The target was PTS lactose/cellobiose transporter subunit IIA from Enterobacterales: MDMEATVMELIINAGESRSLAMQALQAARKGVWQDVDRLMQDAADAAKRAHDVQTMLIGMAEGCGKV

The starting binder was a nanobody, numbered sequentially along the chain: QVQLVESGGGLVQAGDSLRLSCAASGRTDSPYFMGWFRQALGKEREFVAVISGYGGSTYYTDSVKGRFTISRDNAKNTVYLQMNSLKPEDTAVYYCARLDRNYFGGFHNEKAYDYWGQGTQVTVSS

Computed backbone of the complex, before any changes:
């Protein structure tokens, strides 16, 4: 497992989640409610992906000690 | 169903630039992370680059950092790979791929990708 790529994957997915939540707020200001629902779901999915990557990193630390 | 079509490959000399395009058919409401992979003759397919769904983040394999740039235009449903300072070692079939939302093995792993294009040949002569 490539540690650098895995850490970057965590960072990228967490950032994507934040960006999507901000975009959902902009869509809400415009009254585009279909976009709000989609963007919020996409943000939740990105947050879940970031959490899954974080869990993988924790498992690596526990299995191999400190890296 | 999604179709990915790569274009822009060709024969160039070392030091030249090429820009590959990956057009996605089938509109989705939510853009996916998209990746580029390449496969040289007789070798396994290897990760080149990935871009986030809304285009804010990218990651590259070490051998192309500083030379290749991945980008996207979501209005056109298209992803690009700008390849500068090409070397003979970059000779390969280049594939565009879509990251599965429930992927395993990380976004640098080809098994994480659920749809693939047919590939476009890039040949770099010395």
């Amino acid at each position: 497992m490539d540690m650098e790529a895995t850490v970057m994957e965590l960072i990228i997915n967490a950032g994507e989640s934040r960006s999507l939540a901000m975009q959902a707020l902009q869509a809400a200001r415009k009254g585009v409610w279909q976009d709000v629902d989609r963007l919020m779901q996409d943000a939740a999915d990105a947050a879940k992906r970031a959490h899954d990557v974080q869990t993988m990193l924790i498992g690596m630390a526990e299995g191999c000690g400190k890296v | 169903q999604v179709q990915l079509v790569e274009s822009g490959g060709g024969l160039v000399q070392a030091g030249d630039s090429l820009r590959l395009s990956c057009a996605a058919s089938g509109r989705t409401d939510s853009p996916y992370f998209m990746g580029w992979f390449r496969q040289a003759l007789g070798k396994e397919r290897e990760f080149v680059a990935v871009i986030s769904g809304y285009g804010g983040s990218t990651y590259y394999t070490d051998s192309v950092k500083g030379r290749f740039t991945i980008s996207r235009d979501n209005a056109k449903n298209t992803v690009y790979l700008q390849m500068n300072s090409l070397k003979p070692e970059d000779t390969a079939v280049y594939y565009c791929a879509r990251l599965d939302r429930n992927y395993f093995g990380g976004f640098h792993n080809e098994k994480a990708y659920d749809y693939w294009g047919q590939g476009t040949q890039v040949t770099v002569s010395s």

All structures and binding outcomes here were predicted from modelled complexes, not measured.

Trial 1 made the edit S30R in the binder's CDR1, where Ser30 hydrogen-bonded to target Asp42. Compared with the starting design, S30R produced about equivalent predicted binding, so the start remained the parent, the best design so far. Arg30 formed salt bridges with target Asp42 and Asp45, and binder Arg101 also paired with Asp45. The cost of desolvating and ordering these charged side chains may have cancelled their attraction.

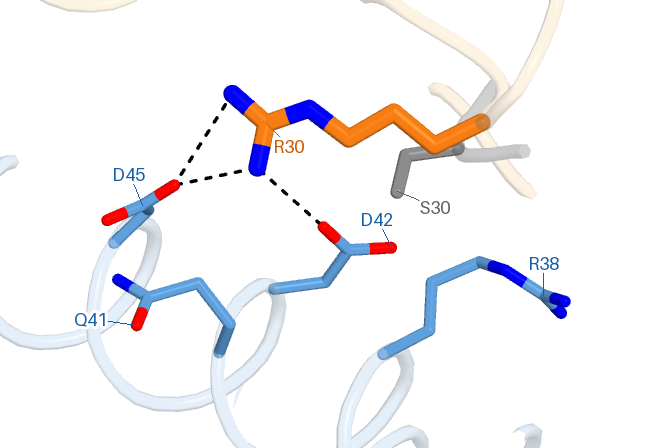
S30R beside target Asp42 and Asp45, with the old side chain in gray, the new one in orange and target residues in blue. Dashes in these pictures mark polar contacts in a single prediction; only those that persist from model to model count as bonds in the text.

Trial 2 made Y54V in CDR2. Tyr54 lay against target Glu16, Leu20 and Gln23, and its backbone hydrogen-bonded to Glu16. The change increased predicted affinity, and the variant became the parent. Val54 kept the backbone bond and the contacts with Glu16 and Leu20, and touched target Ser19 in place of Gln23. A compact, branched side chain probably fitted this stretch of helix more easily than a large ring.

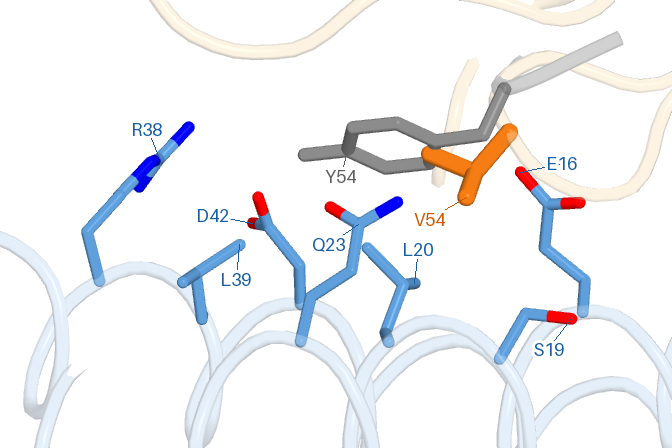
Y54V with target Glu16, Ser19, Leu20 and Gln23.

Trial 3 combined P31R, G53A, V54Y and R101K. Binder Pro31 had no stable contact, the backbones of Gly53 and Val54 bonded to target Glu16, and Arg101 grazed target Asp42 and Arg49. The complex was predicted to be looser than the parent's, and the edits were dropped. Arg31 and Tyr54 both bonded to target Asp42, while binder Ser30 lost it and Phe33 lost contact with Glu16. Ala53 kept its backbone bond, and Lys101 only brushed Arg49. Undoing the favorable valine plausibly contributed to the loss.

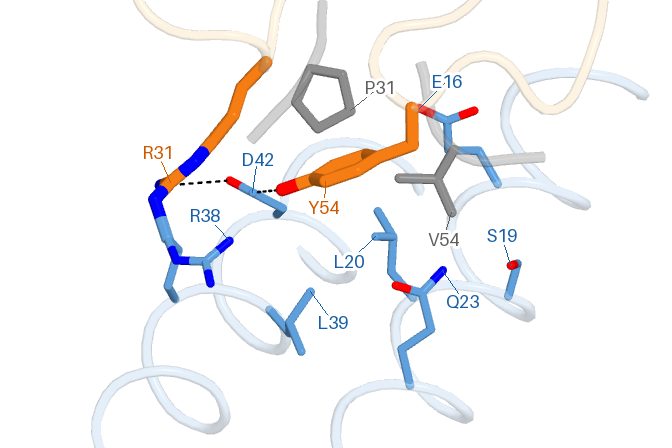
V54Y and P31R with target Glu16, Leu20, Arg38 and Asp42.

Trial 4 made R101K alone, at the CDR3 position that skimmed target Asp42 and Arg49. According to the prediction, the variant bound about as well as the parent, which was kept. Lys101 formed a salt bridge with Asp42, suggesting again that an extra charge pair at this patch was worth little.

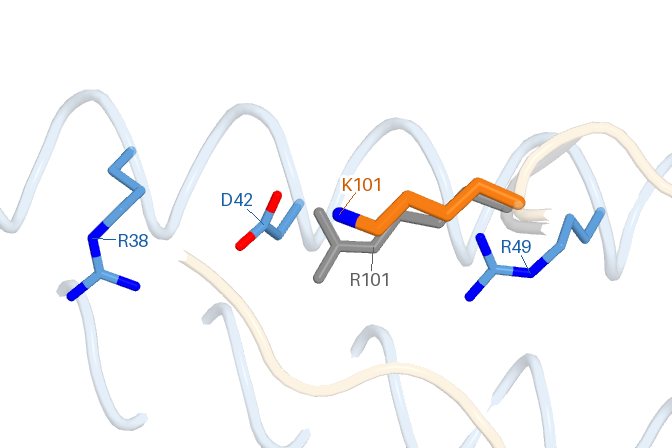
R101K with target Arg38, Asp42 and Arg49.

Trial 5 made G106S in CDR3, where Gly106 lightly touched target Glu9. The edit appeared to leave modelled affinity lower and was not retained. Ser106 made equally little contact with Glu9, and binder Val54 gained a contact with target Gln23. These contacts did not explain the loss; the loop may have needed glycine's backbone freedom.

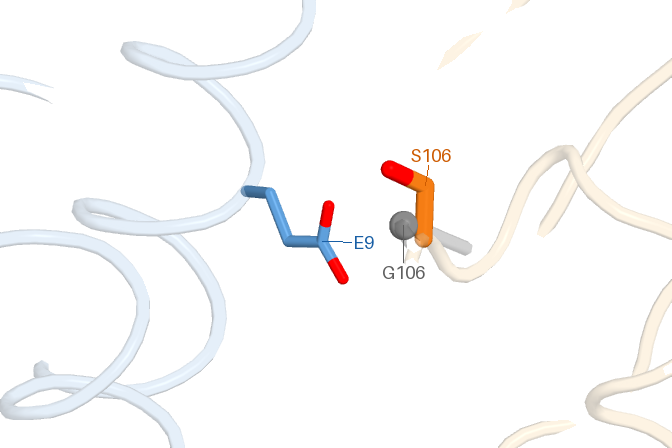
G106S beside target Glu9.

Trial 6 combined S57Y, Y103L and F107Y. Binder Ser57 touched target Ile12, while Tyr103 hydrogen-bonded to target Glu9 and Asn13 and rested against Arg49. Binder Phe107 covered Glu9 and Ile12, with a backbone bond to Glu9. The predicted verdict was a large loss, and the parent stood. The variant could not be placed reliably on the target. Leucine could not make Tyr103's side-chain hydrogen bonds, and the new tyrosines may have crowded Ile12, but these effects could not be separated.

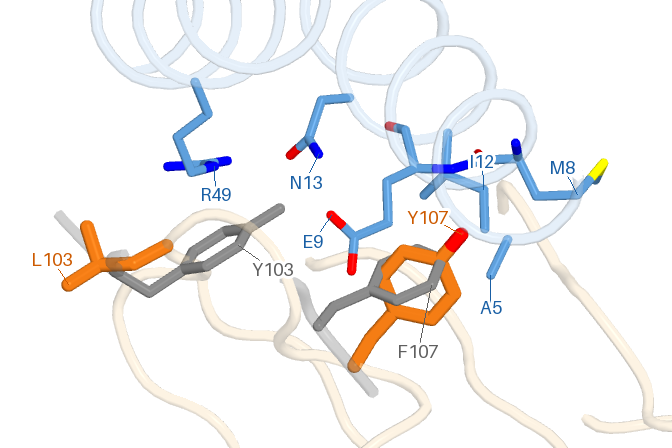
F107Y and Y103L with target Glu9, Ile12, Asn13 and Arg49.

Trial 7 made S52N, G55M, Y103F and H108M. Binder Ser52 and the Gly55 backbone bonded to target Glu16, Tyr103 bonded to target Glu9 and Asn13, and His108 grazed target Asp2 and Ala5. Compared with the parent, the set produced far looser predicted binding and was discarded. No dependable binding geometry emerged. Removing the Tyr103 hydroxyl and disturbing the Ser52 bond were both plausible causes.

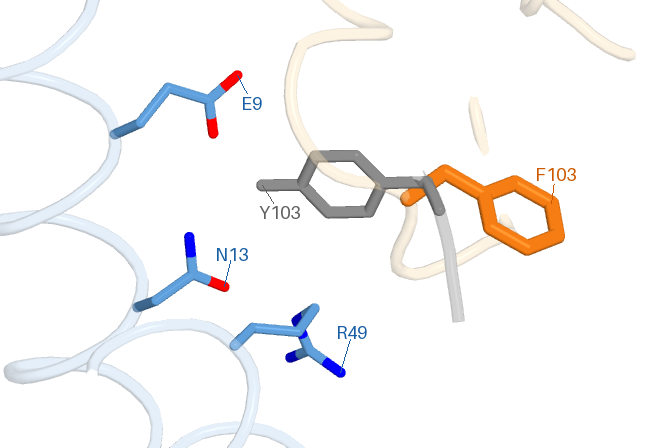
Y103F with target Glu9, Asn13 and Arg49.

Trial 8 changed CDR2 with S52D, G53R, V54T and Y59F. The first three positions all hydrogen-bonded to target Glu16, and Tyr59 lay against target Ala5 and Met8. The changes sharply decreased predicted affinity and were dropped. The binder's placement was too uncertain to assign contacts. Asp52 would have put a negative charge beside Glu16, one possible cause among the four edits.

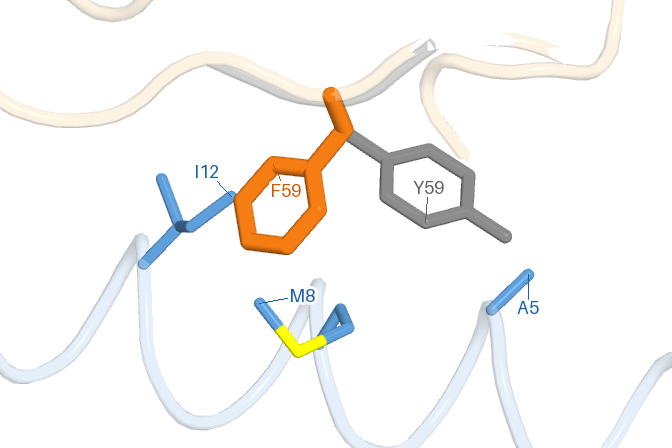
Y59F with target Ala5, Met8 and Ile12, the variant overlaid on the parent's pose.

Trial 9 made S52R alone, replacing the serine that hydrogen-bonded to target Glu16. The complex was expected to be far looser than with the parent, which stayed in place. The model gave no trustworthy arrangement of the two proteins. Although arginine complements glutamate in charge, it was probably too long for a site where a small hydroxyl and the neighboring backbone already held the carboxylate.

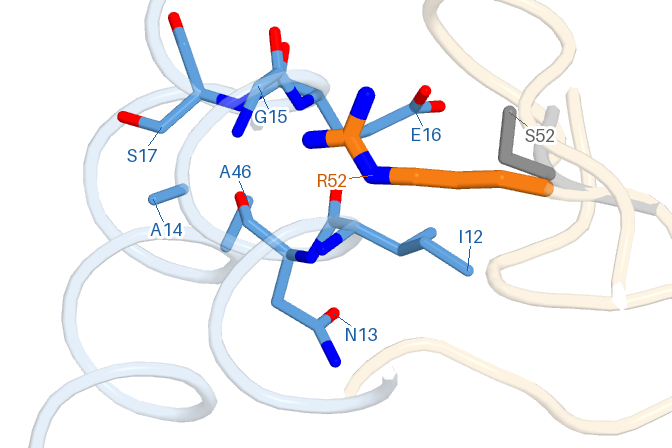
S52R with target Ile12, Asn13 and Glu16, the variant overlaid on the parent's pose.

Trial 10 made Y103E. Tyr103 lay against target Glu9 and Arg49 and hydrogen-bonded to Glu9 and Asn13. According to the prediction, the variant bound far worse than the parent, and it was set aside. Glu103 made only glancing contact with Glu9 and Arg49. Binder Phe33 lost target Asn13, and new contacts from binder Pro31 and Phe104 did not compensate. Losing the ring and its hydroxyl while bringing a negative charge near Glu9 probably accounted for the result.

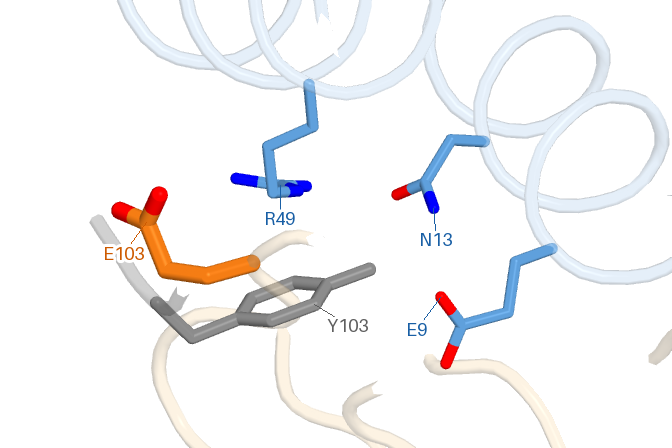
Y103E with target Glu9, Asn13 and Arg49.

Trial 11 combined F33Y, V54Y, G55T and H108Y. Binder Phe33 touched target Ile12, Asn13 and Glu16, the Val54 and Gly55 backbones bonded to that glutamate, and His108 skimmed target Asp2 and Ala5. The edits appeared to leave computed affinity much lower, and none was kept. With no reliable pose, contacts could not explain why. Tyr54 had already fared worse than valine, but its share of this loss was unknown.

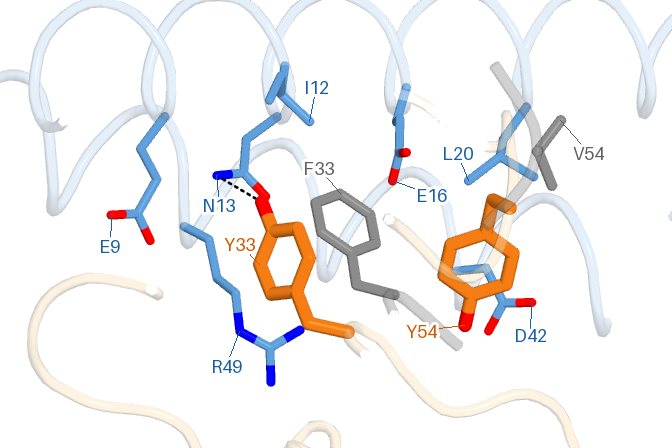
V54Y and F33Y with target Ile12, Asn13, Glu16 and Leu20.

Trial 12 made G55I, R101K and H108Y. Gly55 offered only its backbone bond to target Glu16, Arg101 grazed target Asp42 and Arg49, and His108 grazed target Asp2 and Ala5. The predicted verdict was a gain, and all three edits entered the parent. Ile55 kept the backbone bond and settled against target Gly15, Glu16 and Ser19. Tyr108 met target Ala5 and hydrogen-bonded to Thr6, while binder Lys101 had no stable partner and Ser30 lost its bond. Since R101K alone had been neutral, the added packing at 55, 108 or both was the likelier source.

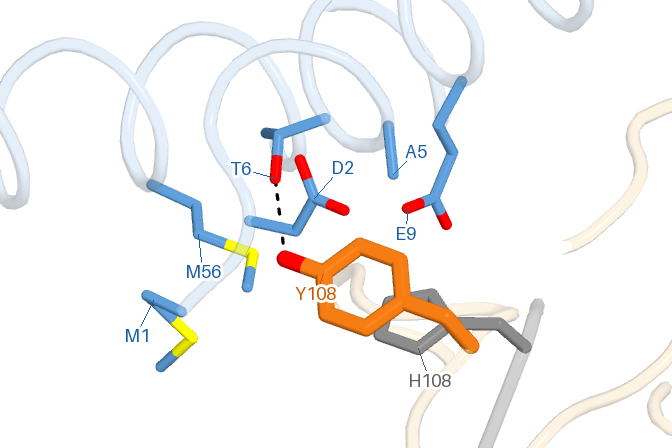
H108Y with target Asp2, Ala5 and Thr6.

Trial 13 combined G53A, D100P, F104K and N109R. The Gly53 backbone bonded to target Glu16, Phe104 brushed target Met56, and binder Asp100 and Asn109 had no lasting contacts. The changes increased predicted affinity and were carried forward. Ala53 kept its bond, Pro100 made no stable contact, Arg109 grazed Met56, and Lys104 sat near the like-charged target Lys48. Binder Ser30 and Lys101 both bonded to target Asp42, though some packing was lost elsewhere. The contacts gave no clear explanation; alanine and proline may have stiffened their loops in a useful shape.

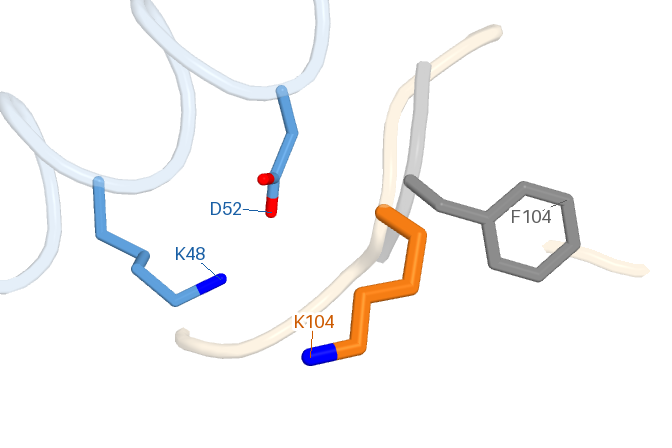
F104K with target Lys48 and Asp52.

Trial 14 made F33Y in CDR1, where Phe33 rested on target Ile12 and Glu16. The modelled complex was about as tight as the parent's, so phenylalanine stayed. Tyr33 kept those contacts and added hydrogen bonds to target Asn13 and Arg49. The new bonds may only have repaid the cost of taking the hydroxyl out of water.

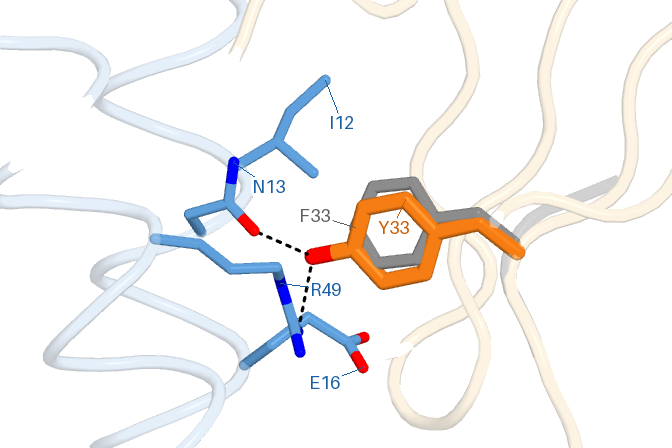
F33Y with target Ile12, Asn13, Glu16 and Arg49.

Trial 15 made F33E, A53V, Y103E and G106R. Binder Phe33 covered target Ile12 and Glu16, and Tyr103 bonded to target Glu9 and Asn13. The binder's Ala53 and Gly106 backbones bonded to Glu16 and Glu9, respectively. According to the prediction, the variant bound far worse than the parent, which was retained. Its position on the target was unresolved. Y103E had been damaging alone, and another carboxylate near Glu16 may have added repulsion.

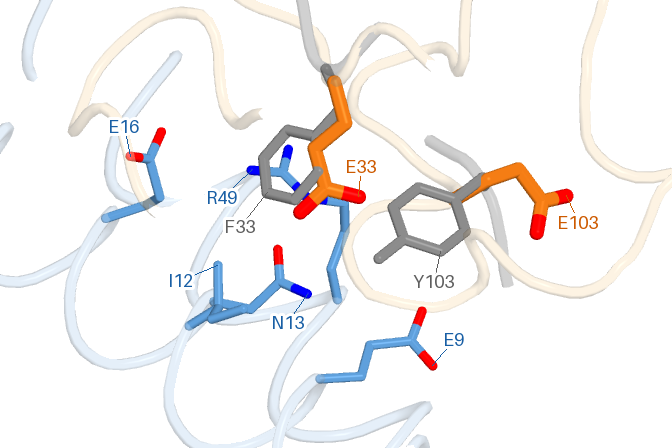
F33E and Y103E with target Glu9, Ile12, Glu16 and Arg49, the variant overlaid on the parent's pose.

Trial 16 combined I55T, S57N, G105Y and F107I. Ile55 lay against target Gly15 and Ser19, Ser57 against target Ile12, and Phe107 against target Glu9 and Ile12, while Gly105 skimmed target Glu9, Val53 and Met56. The edits appeared to leave predicted affinity much lower and were dropped. Thr55 and Asn57 hydrogen-bonded to target Glu16, Tyr105 bonded to target Thr6, and Ile107 kept phenylalanine's partners. However, the binder shifted, and its Ser30 and Ala53 lost their bonds. The new polar contacts probably came at the expense of a better overall fit.

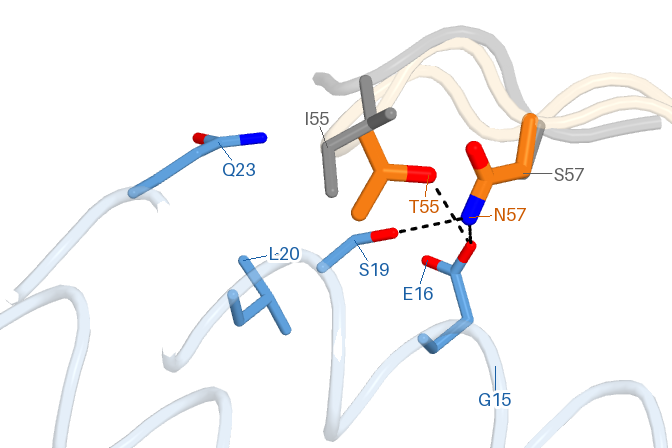
I55T and S57N with target Gly15, Glu16 and Ser19, the parent overlaid on the variant's pose.

Trial 17 made Y59V, Y103I, G106S and R109A. Tyr59 touched target Ala5 and Met8, Tyr103 and the Gly106 backbone bonded to target Glu9, and Arg109 grazed target Met56. The predicted verdict was a large loss, leaving the parent unchanged. The binder moved, Val59 and Ile103 scarcely reached the target, and Ala109 had no stable contact, although Ser106 bonded to Glu9. Earlier single edits made positions 103 and 106 the leading suspects.

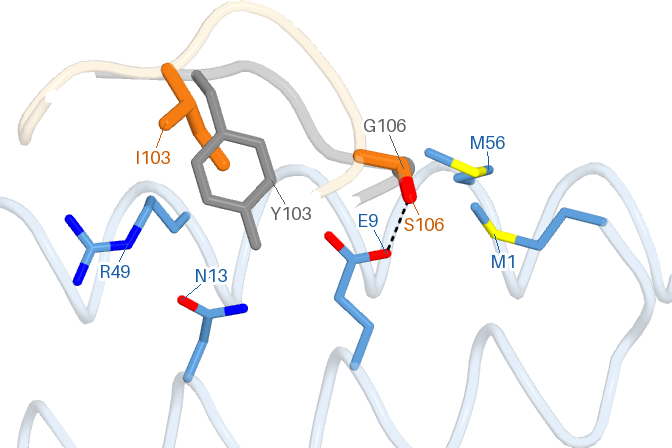
Y103I and G106S with target Glu9, Asn13 and Arg49.

Trial 18 made Y59I, replacing the CDR2 ring that lay against target Ala5 and Met8. Compared with the parent, it produced roughly equivalent predicted binding and was not adopted. Ile59 touched target Met8 and Ile12, and binder Asp62 no longer sat near the like-charged target Glu4. This nonpolar patch seemed to accept either a ring or a sizeable aliphatic side chain.

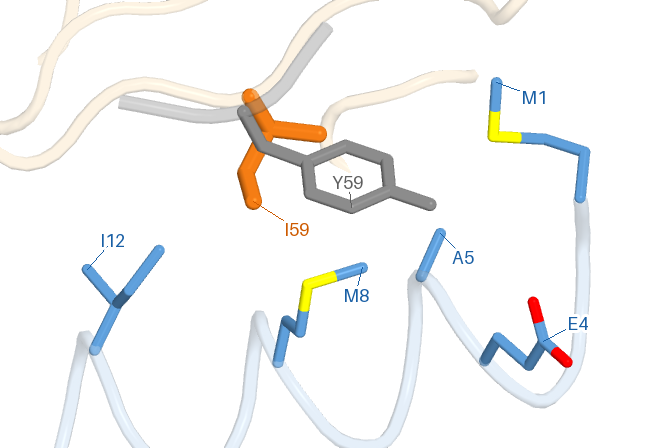
Y59I with target Glu4, Ala5, Met8 and Ile12.

Trial 19 made F107R in CDR3, where Phe107 covered target Glu9 and Ile12 and bonded to Glu9 through its backbone. The change greatly decreased predicted affinity and was discarded. No reliable complex was modelled. Arginine probably failed to replace the ring's nonpolar packing against Ile12, despite the nearby glutamate.

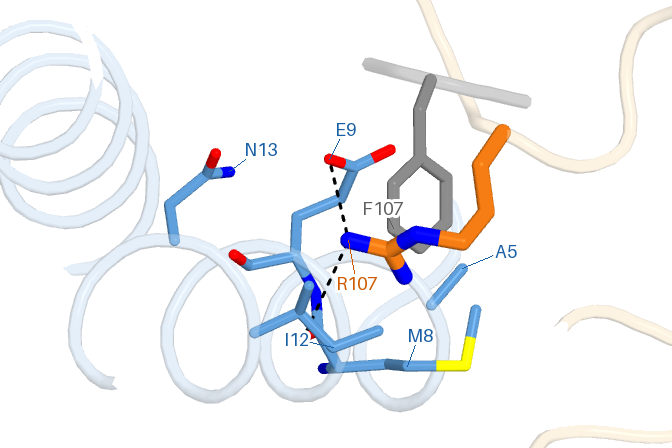
F107R with target Met8, Glu9 and Ile12.

The best design came from trial 13 and was predicted to bind far better than the start, with a confidently modelled interface. It carried G53A, Y54V, G55I, D100P, R101K, F104K, H108Y and N109R: QVQLVESGGGLVQAGDSLRLSCAASGRTDSPYFMGWFRQALGKEREFVAVISAVIGSTYYTDSVKGRFTISRDNAKNTVYLQMNSLKPEDTAVYYCARLPKNYKGGFYREKAYDYWGQGTQVTVSS

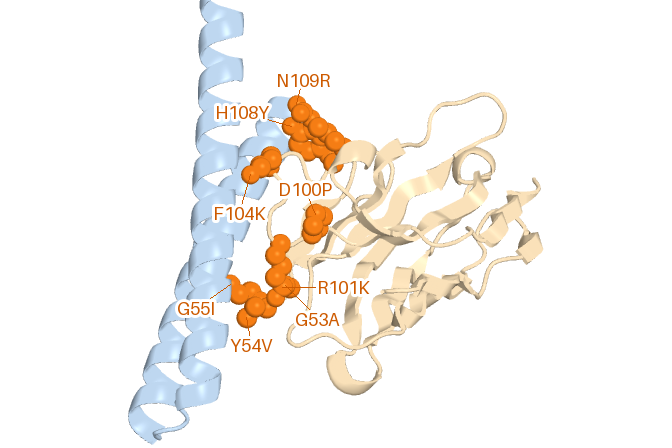
The final complex, with the target in pale blue, the binder in pale orange and side chains that differ from the start as orange spheres.

The predictions favored a binder that held target Glu9 and Glu16 with hydrogen bonds and covered the helix around them with nonpolar side chains. At Glu16, that meant a small Ser52 and the backbone of binder residues 53 to 55. Valine was preferred to tyrosine at 54, and Ala53 and Ile55 each belonged to an improving set. At Glu9, it meant the binder's Tyr103 ring and hydroxyl, glycine at 106, and Phe107, which also covered target Ile12. Binder Tyr108, also introduced in a set, reached target Ala5 and Thr6. Binder position 33 accepted phenylalanine or tyrosine, and 59 accepted tyrosine or isoleucine.

The predictions disfavored arginine at binder positions 52 and 107, glutamate at 103 and serine at 106, and every variant lacking Tyr103 fared far worse. Extra salt bridges to target Asp42 and Asp45 brought no predicted gain by themselves, so the models favored preserving the close fit along the helix over adding charge pairs.